The target is a PIG-L family deacetylase from a Poribacteria bacterium, possibly one domain of it. Its site combines loops rich in histidine and tyrosine, charged side chains, and a helix bearing an exposed tryptophan.

Target sequence: MPVNKLMIVAHPDDETLFGGGELIKHRGEYKVVALDYGNHLMRHKEFICAMELLGVKKWEHWDGEPYKSSTAYNESILIPRIEKVLNEEDWDKVVTHNQGGEYGHYRHISIHNVMARLCPEKLWVFDTCMNSPLDPNIKDRKSEVLEGCYPTQKQVLRWFKWDYERIIKYQQQSKNRPIT

Starting minibinder, 93 residues: MRRPRYSMTFRLKAIEDPAEEELLERLFHLASQKAERGEFTAEDFDSIEEFLEFFGSGATPIGRPFDPSSSNTAISLTEDEDGDKVFRIFPRN

Backbone model:
């Protein structure tokens, strides 16, 4: 299976929490990039655990250098790094955080804004709508990865329902007015 | 304005572990979104002990002590002008 799809997320666990069903259904087809905490020993071990269990053969874990206060990414630094990854292949599909950052996290929103600027035509985003249940076997596998690889994130992960997952095509806002 | 019977404000003193800062940032965004909608309650934590484990590292209580026996406890998480995370715990109803 060729690696022809790309997923870019902020934190180790986002790829599995919001996209684990996609990664399981399309095993071996994705490159996964996580932007934060690549130089943090425990968080990196957790990410590697997830990549191994999900069968992700190509991945990057960046050192997005944590800040002491909540801040968005510096887009002038982020844009050329993301461009380099986007230019590695002619990707069939690119998946990332939605416009609202799933729960308002401004690093998720920063990634969305950069990605929507750089590759709107190929972009798909996580949707947190609770109307797309996963096949039970896929949900079980996703749950094994979340519980087995990301115990340090339990307090965040428990706020989400793991048995639903939806990834939708990014749609640029239209100023069309309905005739209706 | 409701007058809290029990209220406590935490300001985090320092975050030494970047992974703890990451966790608190994520929880701050989750709790803030729920609080804006009036959906964040004490039931989002199993106990006061769980709450203190999440937010107590480096925290300095400001205000009245938290009463874990309160069944109508609400939680507010905000960020002040300096970027410090501020937890408030108060009676919701």
């Amino acid at each position: 299976m060729p690696v022809n799809k790309l997923m870019i997320v902020a934190h180790p666990d986002d790829e599995t929490l919001f996209g684990g069903g996609e990664l399981i259904k399309h095993r071996g087809e994705y490159k996964v990039v996580a932007l934060d905490y690549g130089n943090h020993l425990m968080r990196h071990k957790e990410f590697i655990c997830a990549m191994e269990l999900l069968g992700v053969k190509k991945w990057e874990h960046w050192d997005g250098e944590p800040y002491k206060s909540s801040t968005a990414y510096n887009e002038s630094i982020l844009i050329p790094r993301i461009e380099k990854v986007l230019n590695e292949e002619d990707w069939d599909k690119v998946v990332t955080h939605n416009q609202g950052g799933e729960y308002g996290h401004y690093r998720h929103i920063s990634i969305h804004n950069v990605m929507a600027r750089l590759c709107p035509e190929k972009l798909w985003v996580f949707d947190t709508c609770m109307n797309s249940p996963l096949d039970p076997n896929i949900k079980d596998r996703k749950s094994e990865v979340l519980e087995g690889c990301y115990p340090t994130q339990k307090q965040v992960l428990r706020w989400f329902k793991w048995d639903y997952e939806r990834i939708i095509k990014y749609q640029q806002q239209s100023k069309n007015r309905p005739i209706t | 304005m409701r007058r809290p019977r029990y209220s406590m404000t935490f300001r985090l003193k320092a975050i030494e572990d970047p992974a703890e800062e990451e966790l608190l940032e994520r929880l701050f965004h989750l709790a803030s979104q729920k609080a804006e909608r009036g959906e964040f309650t004490a039931e989002d934590f199993d106990s006061i002990e769980e709450f203190l484990e999440f937010f107590g590292s480096g925290a300095t209580p400001i205000g009245r002590p938290f009463d874990p026996s309160s069944s109508n406890t609400a939680i507010s998480l905000t960020e002040d002008e300096d970027g410090d995370k501020v937890f408030r715990i108060f009676p919701r109803n």

All structures and outcomes here come from computation, not measurement. Each trial makes substitutions in the template, the best binder so far.

## Trial 1

Problem: Would L to A at position 30 be predicted to mature affinity?

Solution: No, predicted affinity erodes. In the binder's first helix, L30 rests against the target's Y103, W159 and F160. The alanine variant has no reliable placement, suggesting that this template needs the larger hydrophobic group.

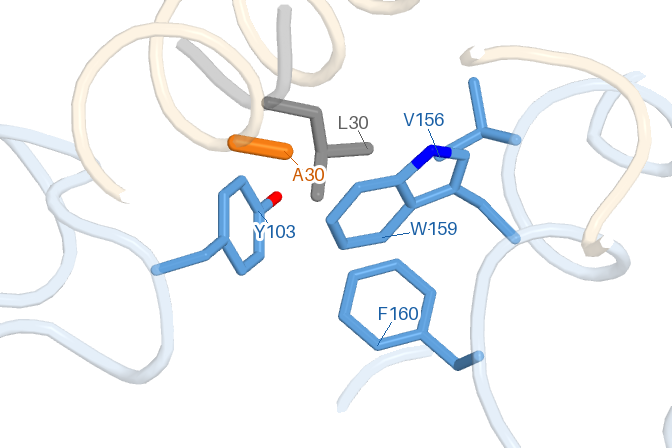
L to A at position 30 near target Y103, V156, W159 and F160, with the old side chain gray, the new orange and target residues blue. Each close-up shows one of several predicted models, with close polar atoms joined by dashes; the text counts only contacts that most of the models share.

## Trial 2

Problem: Estimate whether L to R at position 23, with K to M at position 34, improves, impairs or maintains binding.

Solution: The pair is predicted to impair it. These first-helix residues originally touch the target's V156 and W159, respectively, and the variant cannot be placed with confidence. Arginine may suit a valine neighbour poorly, but neither substitution is tested alone.

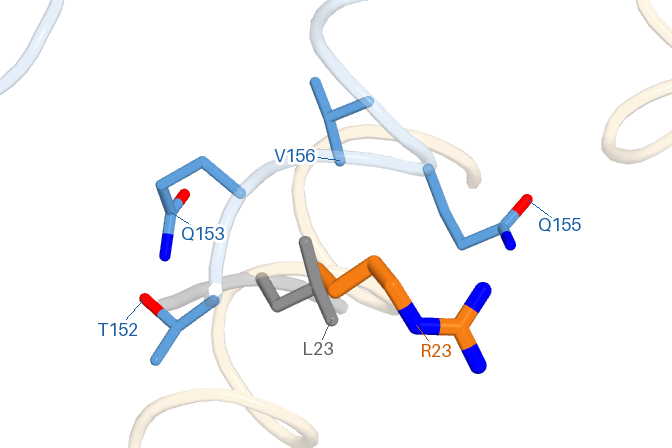
L to R at position 23, with target T152, Q153, Q155 and V156.

## Trial 3

Problem: Does E to G at position 25 improve the modelled fit?

Solution: No, predicted binding worsens. E25 lies against the target's S70, whereas the glycine variant finds no convincing pose. Glycine removes that side chain and may loosen the first helix.

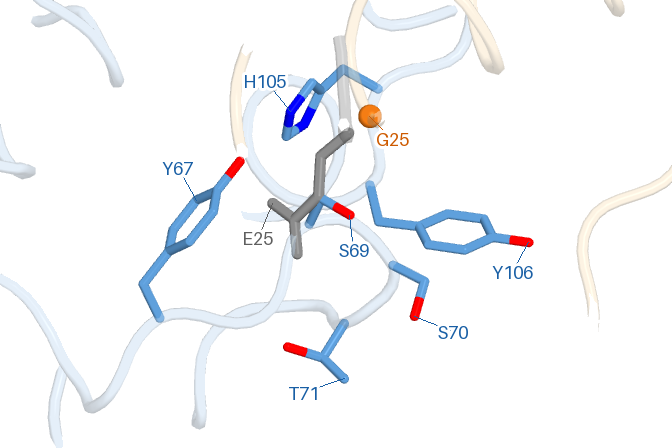
E to G at position 25, with target Y67, S69, S70, H105 and Y106.

## Trial 4

Problem: Would A to E at position 31, with F to V at position 54, be expected to mature affinity?

Solution: No, computed affinity falls. Binder A31 grazes the target's W159, and F54, in the second helix, meets its Q155. The variant's placement is uncertain, and the two effects cannot be separated.

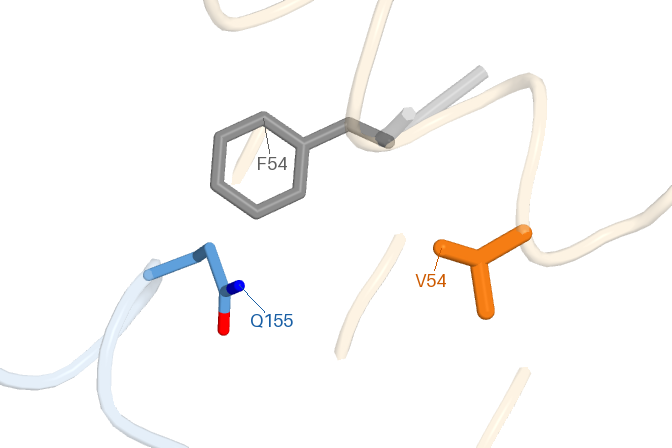
F to V at position 54 near target Q155, with the variant laid onto the earlier pose.

## Trial 5

Problem: Estimate how F to S at position 54 affects binding.

Solution: Predicted binding improves, and this becomes the template. Serine gives up the contact with the target's Q155. Binder F51 now meets Q155, and A31 and I48 reach W159, although R26 and L27 lose some packing. Removing the bulky ring may let the helices settle differently.

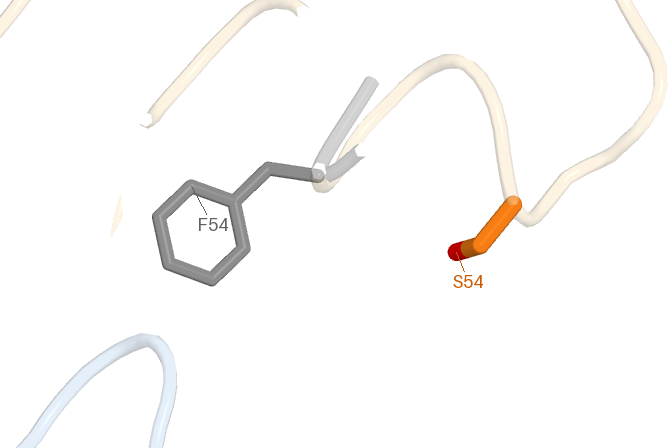
F to S at position 54, with the old binder laid onto the new pose and no target residue close enough to draw.

## Trial 6

Problem: Do E to D at position 25 and H to L at position 29 improve complementarity?

Solution: Yes, predicted binding improves greatly, and both are carried forward. Where E25 touches the target's S70, the shorter D25 hydrogen-bonds to Y67 and S69. L29 keeps the target's Y103 and trades G104 for H105. Binder E22 also gains a hydrogen bond to Y37. Better polar geometry and hydrophobic packing are both plausible, but the credit cannot be divided.

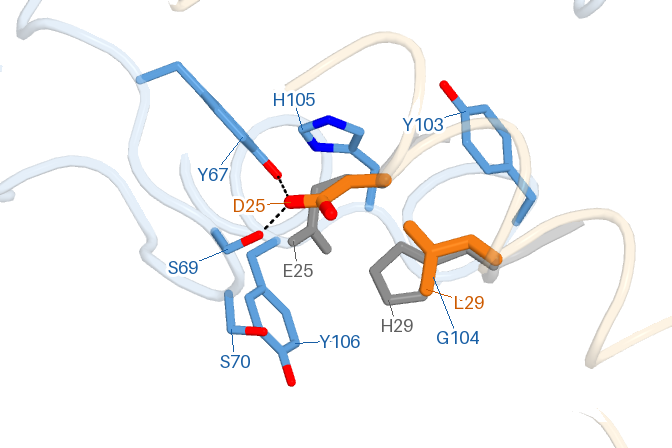
E to D at position 25 and H to L at position 29, with target Y67, S69, S70 and Y103 to Y106.

## Trial 7

Problem: Would E to P at position 22, with E to L at position 50, be predicted to mature affinity?

Solution: No, predicted affinity drops sharply. Binder E22 hydrogen-bonds to the target's H11, Y37 and H105. Proline only leans on Y37 and Y67, and may distort the first helix. In the second helix, L50 loses a faint contact with the target's Q155. The lost bonds are a plausible cause, though not an isolated one.

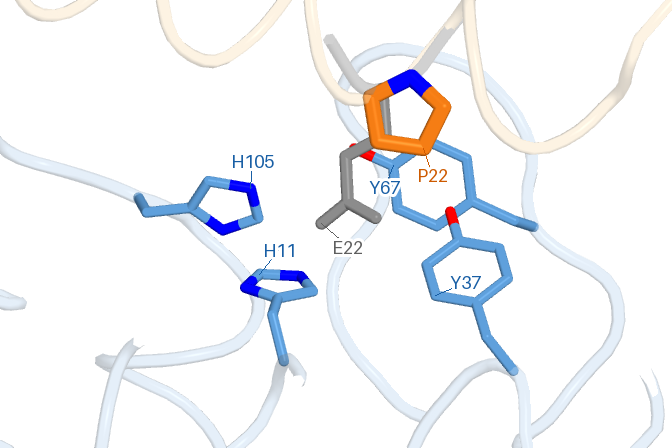
E to P at position 22, with target H11, Y37, Y67 and H105.

## Trial 8

Problem: Estimate the effect of D to E at position 17 with E to L at position 50.

Solution: Predicted binding is roughly maintained, so the template stays. The longer loop residue E17 loses the hydrogen bond to the target's H40, and L50 again makes no lasting contact. Neither original contact appears essential.

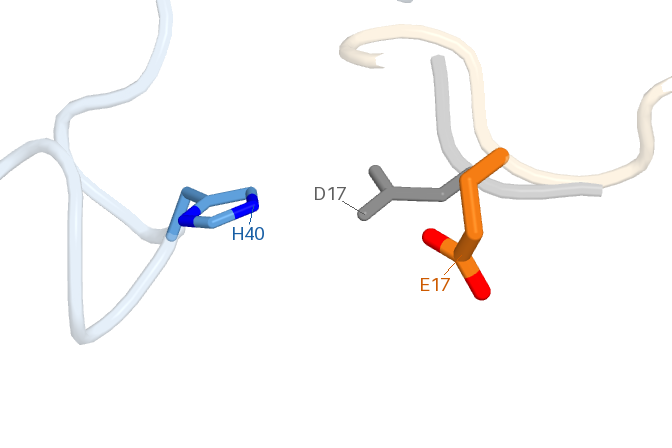
D to E at position 17, with target H40.

## Trial 9

Problem: Does R to S at position 64 improve the modelled fit?

Solution: No, computed binding is about the same, and the template stands. Neither side chain on this binder loop engages the target steadily, which probably explains the indifference.

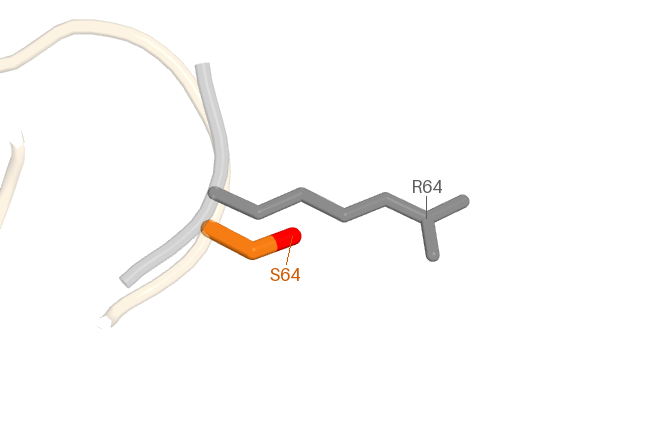
R to S at position 64, with no target residue close enough to draw.

## Trial 10

Problem: Would A to L at position 31 count as affinity-maturing in the model?

Solution: No, it erodes predicted affinity. Both side chains touch the target's W159, and binder S47 now does too. The contacts do not explain the loss, though leucine may crowd the space.

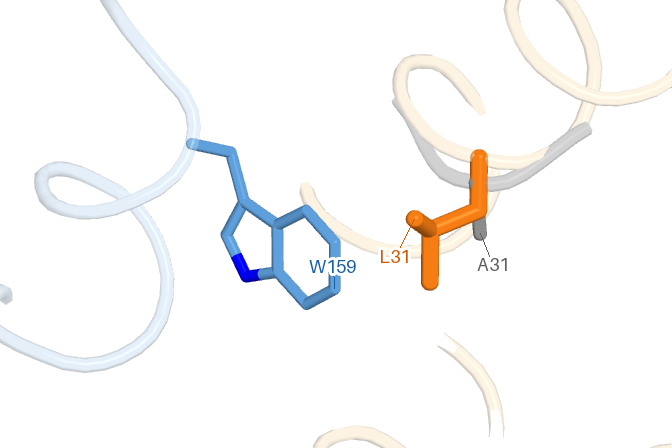
A to L at position 31, with target W159.

## Trial 11

Problem: Estimate whether S to A at position 47 improves, impairs or maintains binding.

Solution: It is expected to maintain binding, leaving the template unchanged. This second-helix serine hydrogen-bonds to the target's R158, while alanine simply nestles against it. The hydroxyl seems dispensable.

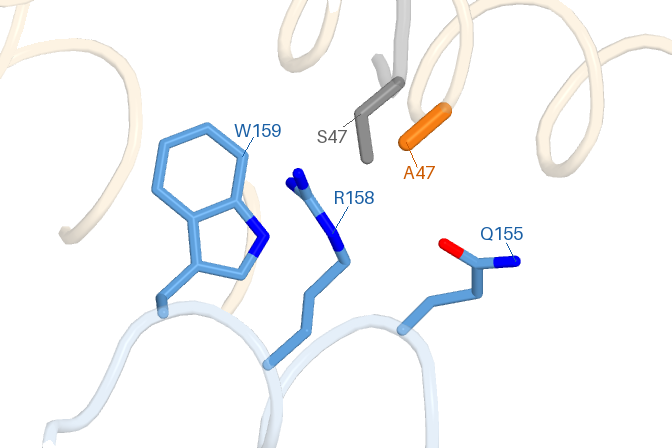
S to A at position 47, with target Q155, R158 and W159.

## Trial 12

Problem: Does I to T at position 48 improve complementarity?

Solution: No, predicted binding is far worse. From the second helix, I48 presses on the target's W159. Threonine loses that contact, and binder P18 and E21 lose theirs with Y37 and Y67, respectively. A polar group probably suits this hydrophobic spot poorly.

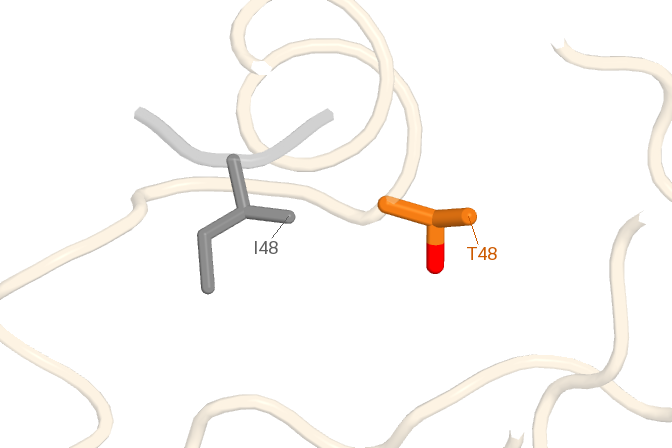
I to T at position 48, with the old binder laid onto the new pose and no target residue close enough to draw.

## Trial 13

Problem: Would L to A at position 30 be predicted to mature affinity in the current template?

Solution: Yes, predicted affinity rises, and alanine is kept. It releases the target's Y103 but retains W159 and F160. Binder P18, R26 and L27 gain packing on P66, H105 and Q155, respectively, while contacts with the target's H40 fade. The reversal from trial 1 suggests that the intervening substitutions supply enough support for a smaller residue to be useful.

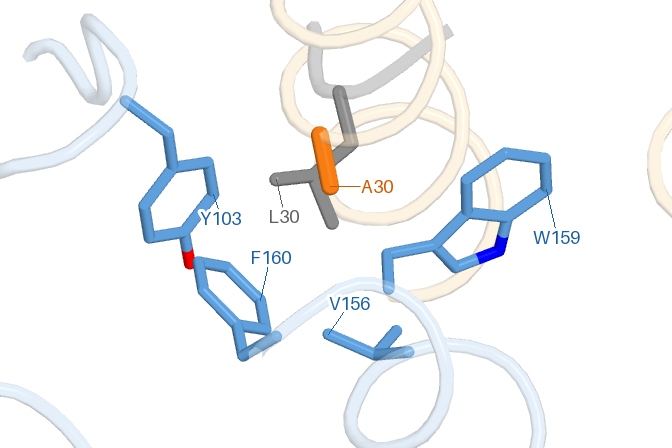
L to A at position 30, with target Y103, V156, W159 and F160.

## Trial 14

Problem: Estimate the effect of Q to H at position 33 with I to A at position 48.

Solution: Together they impair predicted binding. Binder H33, in the first helix, still meets the target's Y103, and A48 still meets W159. Binder E22 gains a salt bridge to R43 but loses its hydrogen bond to H105, and P18 leaves the target's P66 and Y67. Either substitution could cause this shift.

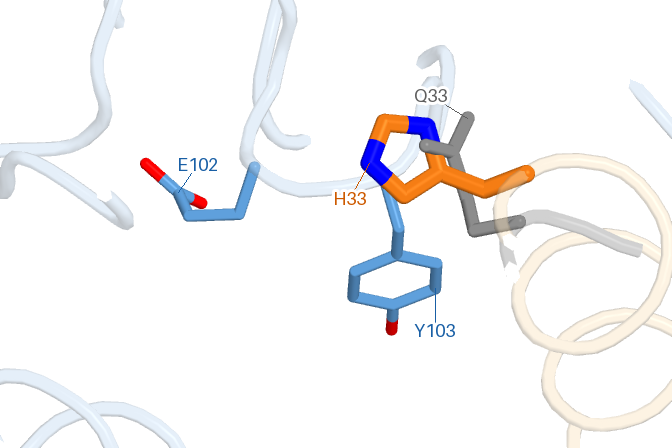
Q to H at position 33, with target E102 and Y103.

## Trial 15

Problem: Does Q to H at position 33 alone improve the modelled fit?

Solution: No, predicted binding worsens. Histidine keeps the contact with the target's Y103, but binder R26 loses its packing there, P18 leaves P66, and E21 loses a hydrogen bond to S69. The rigid ring may nudge the helix out of place.

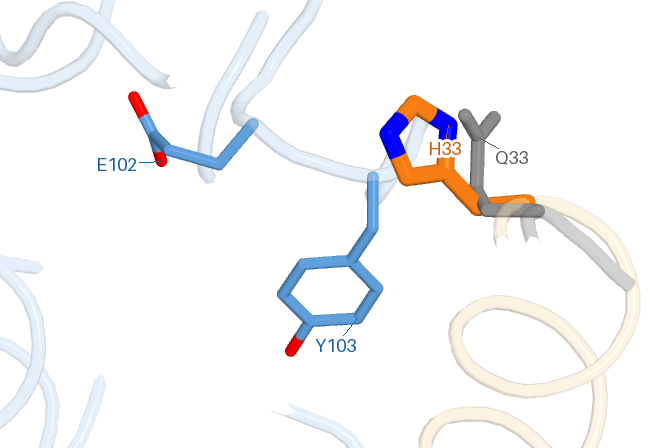
Q to H at position 33, with target E102 and Y103.

## What the predictions favor

The best design comes from trial 13, with a confidently modelled interface and far better predicted binding than the start. It carries E to D at position 25, H to L at position 29, L to A at position 30 and F to S at position 54.

Final sequence: MRRPRYSMTFRLKAIEDPAEEELLDRLFLAASQKAERGEFTAEDFDSIEEFLESFGSGATPIGRPFDPSSSNTAISLTEDEDGDKVFRIFPRN

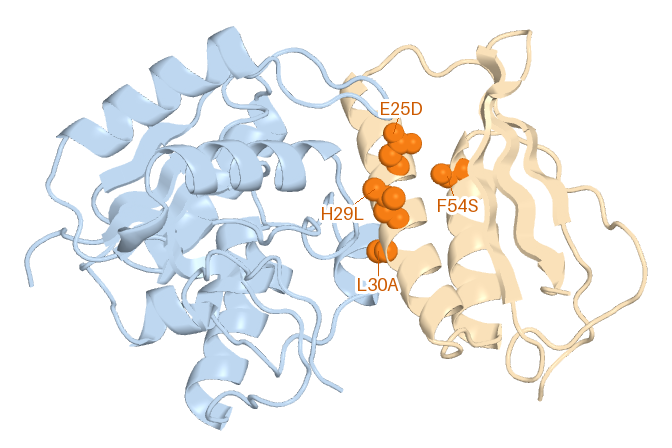
The final complex, with the target pale blue, the binder pale orange and side chains that differ from the start as orange spheres.

The predictions favor a first helix with a polar anchor. Binder E22 hydrogen-bonds to the target's H11, Y37 and H105, and D25 to Y67 and S69. Binder R26, never substituted, forms salt bridges with the target's D13 and D14.

Further along, they favor hydrophobic residues of the right size: binder L29 against the target's Y103 and H105, and A30, A31 and I48 around W159. Glutamine suits binder position 33, and small serine position 54. Positions 47 and 64 tolerate the changes tried.

The predictions discourage glycine at 25, leucine at 31, histidine at 33 and threonine at 48. Proline at 22 and arginine at 23 are also suspect, though tested only in pairs. Alanine at 30 is favored only with the other retained substitutions in place.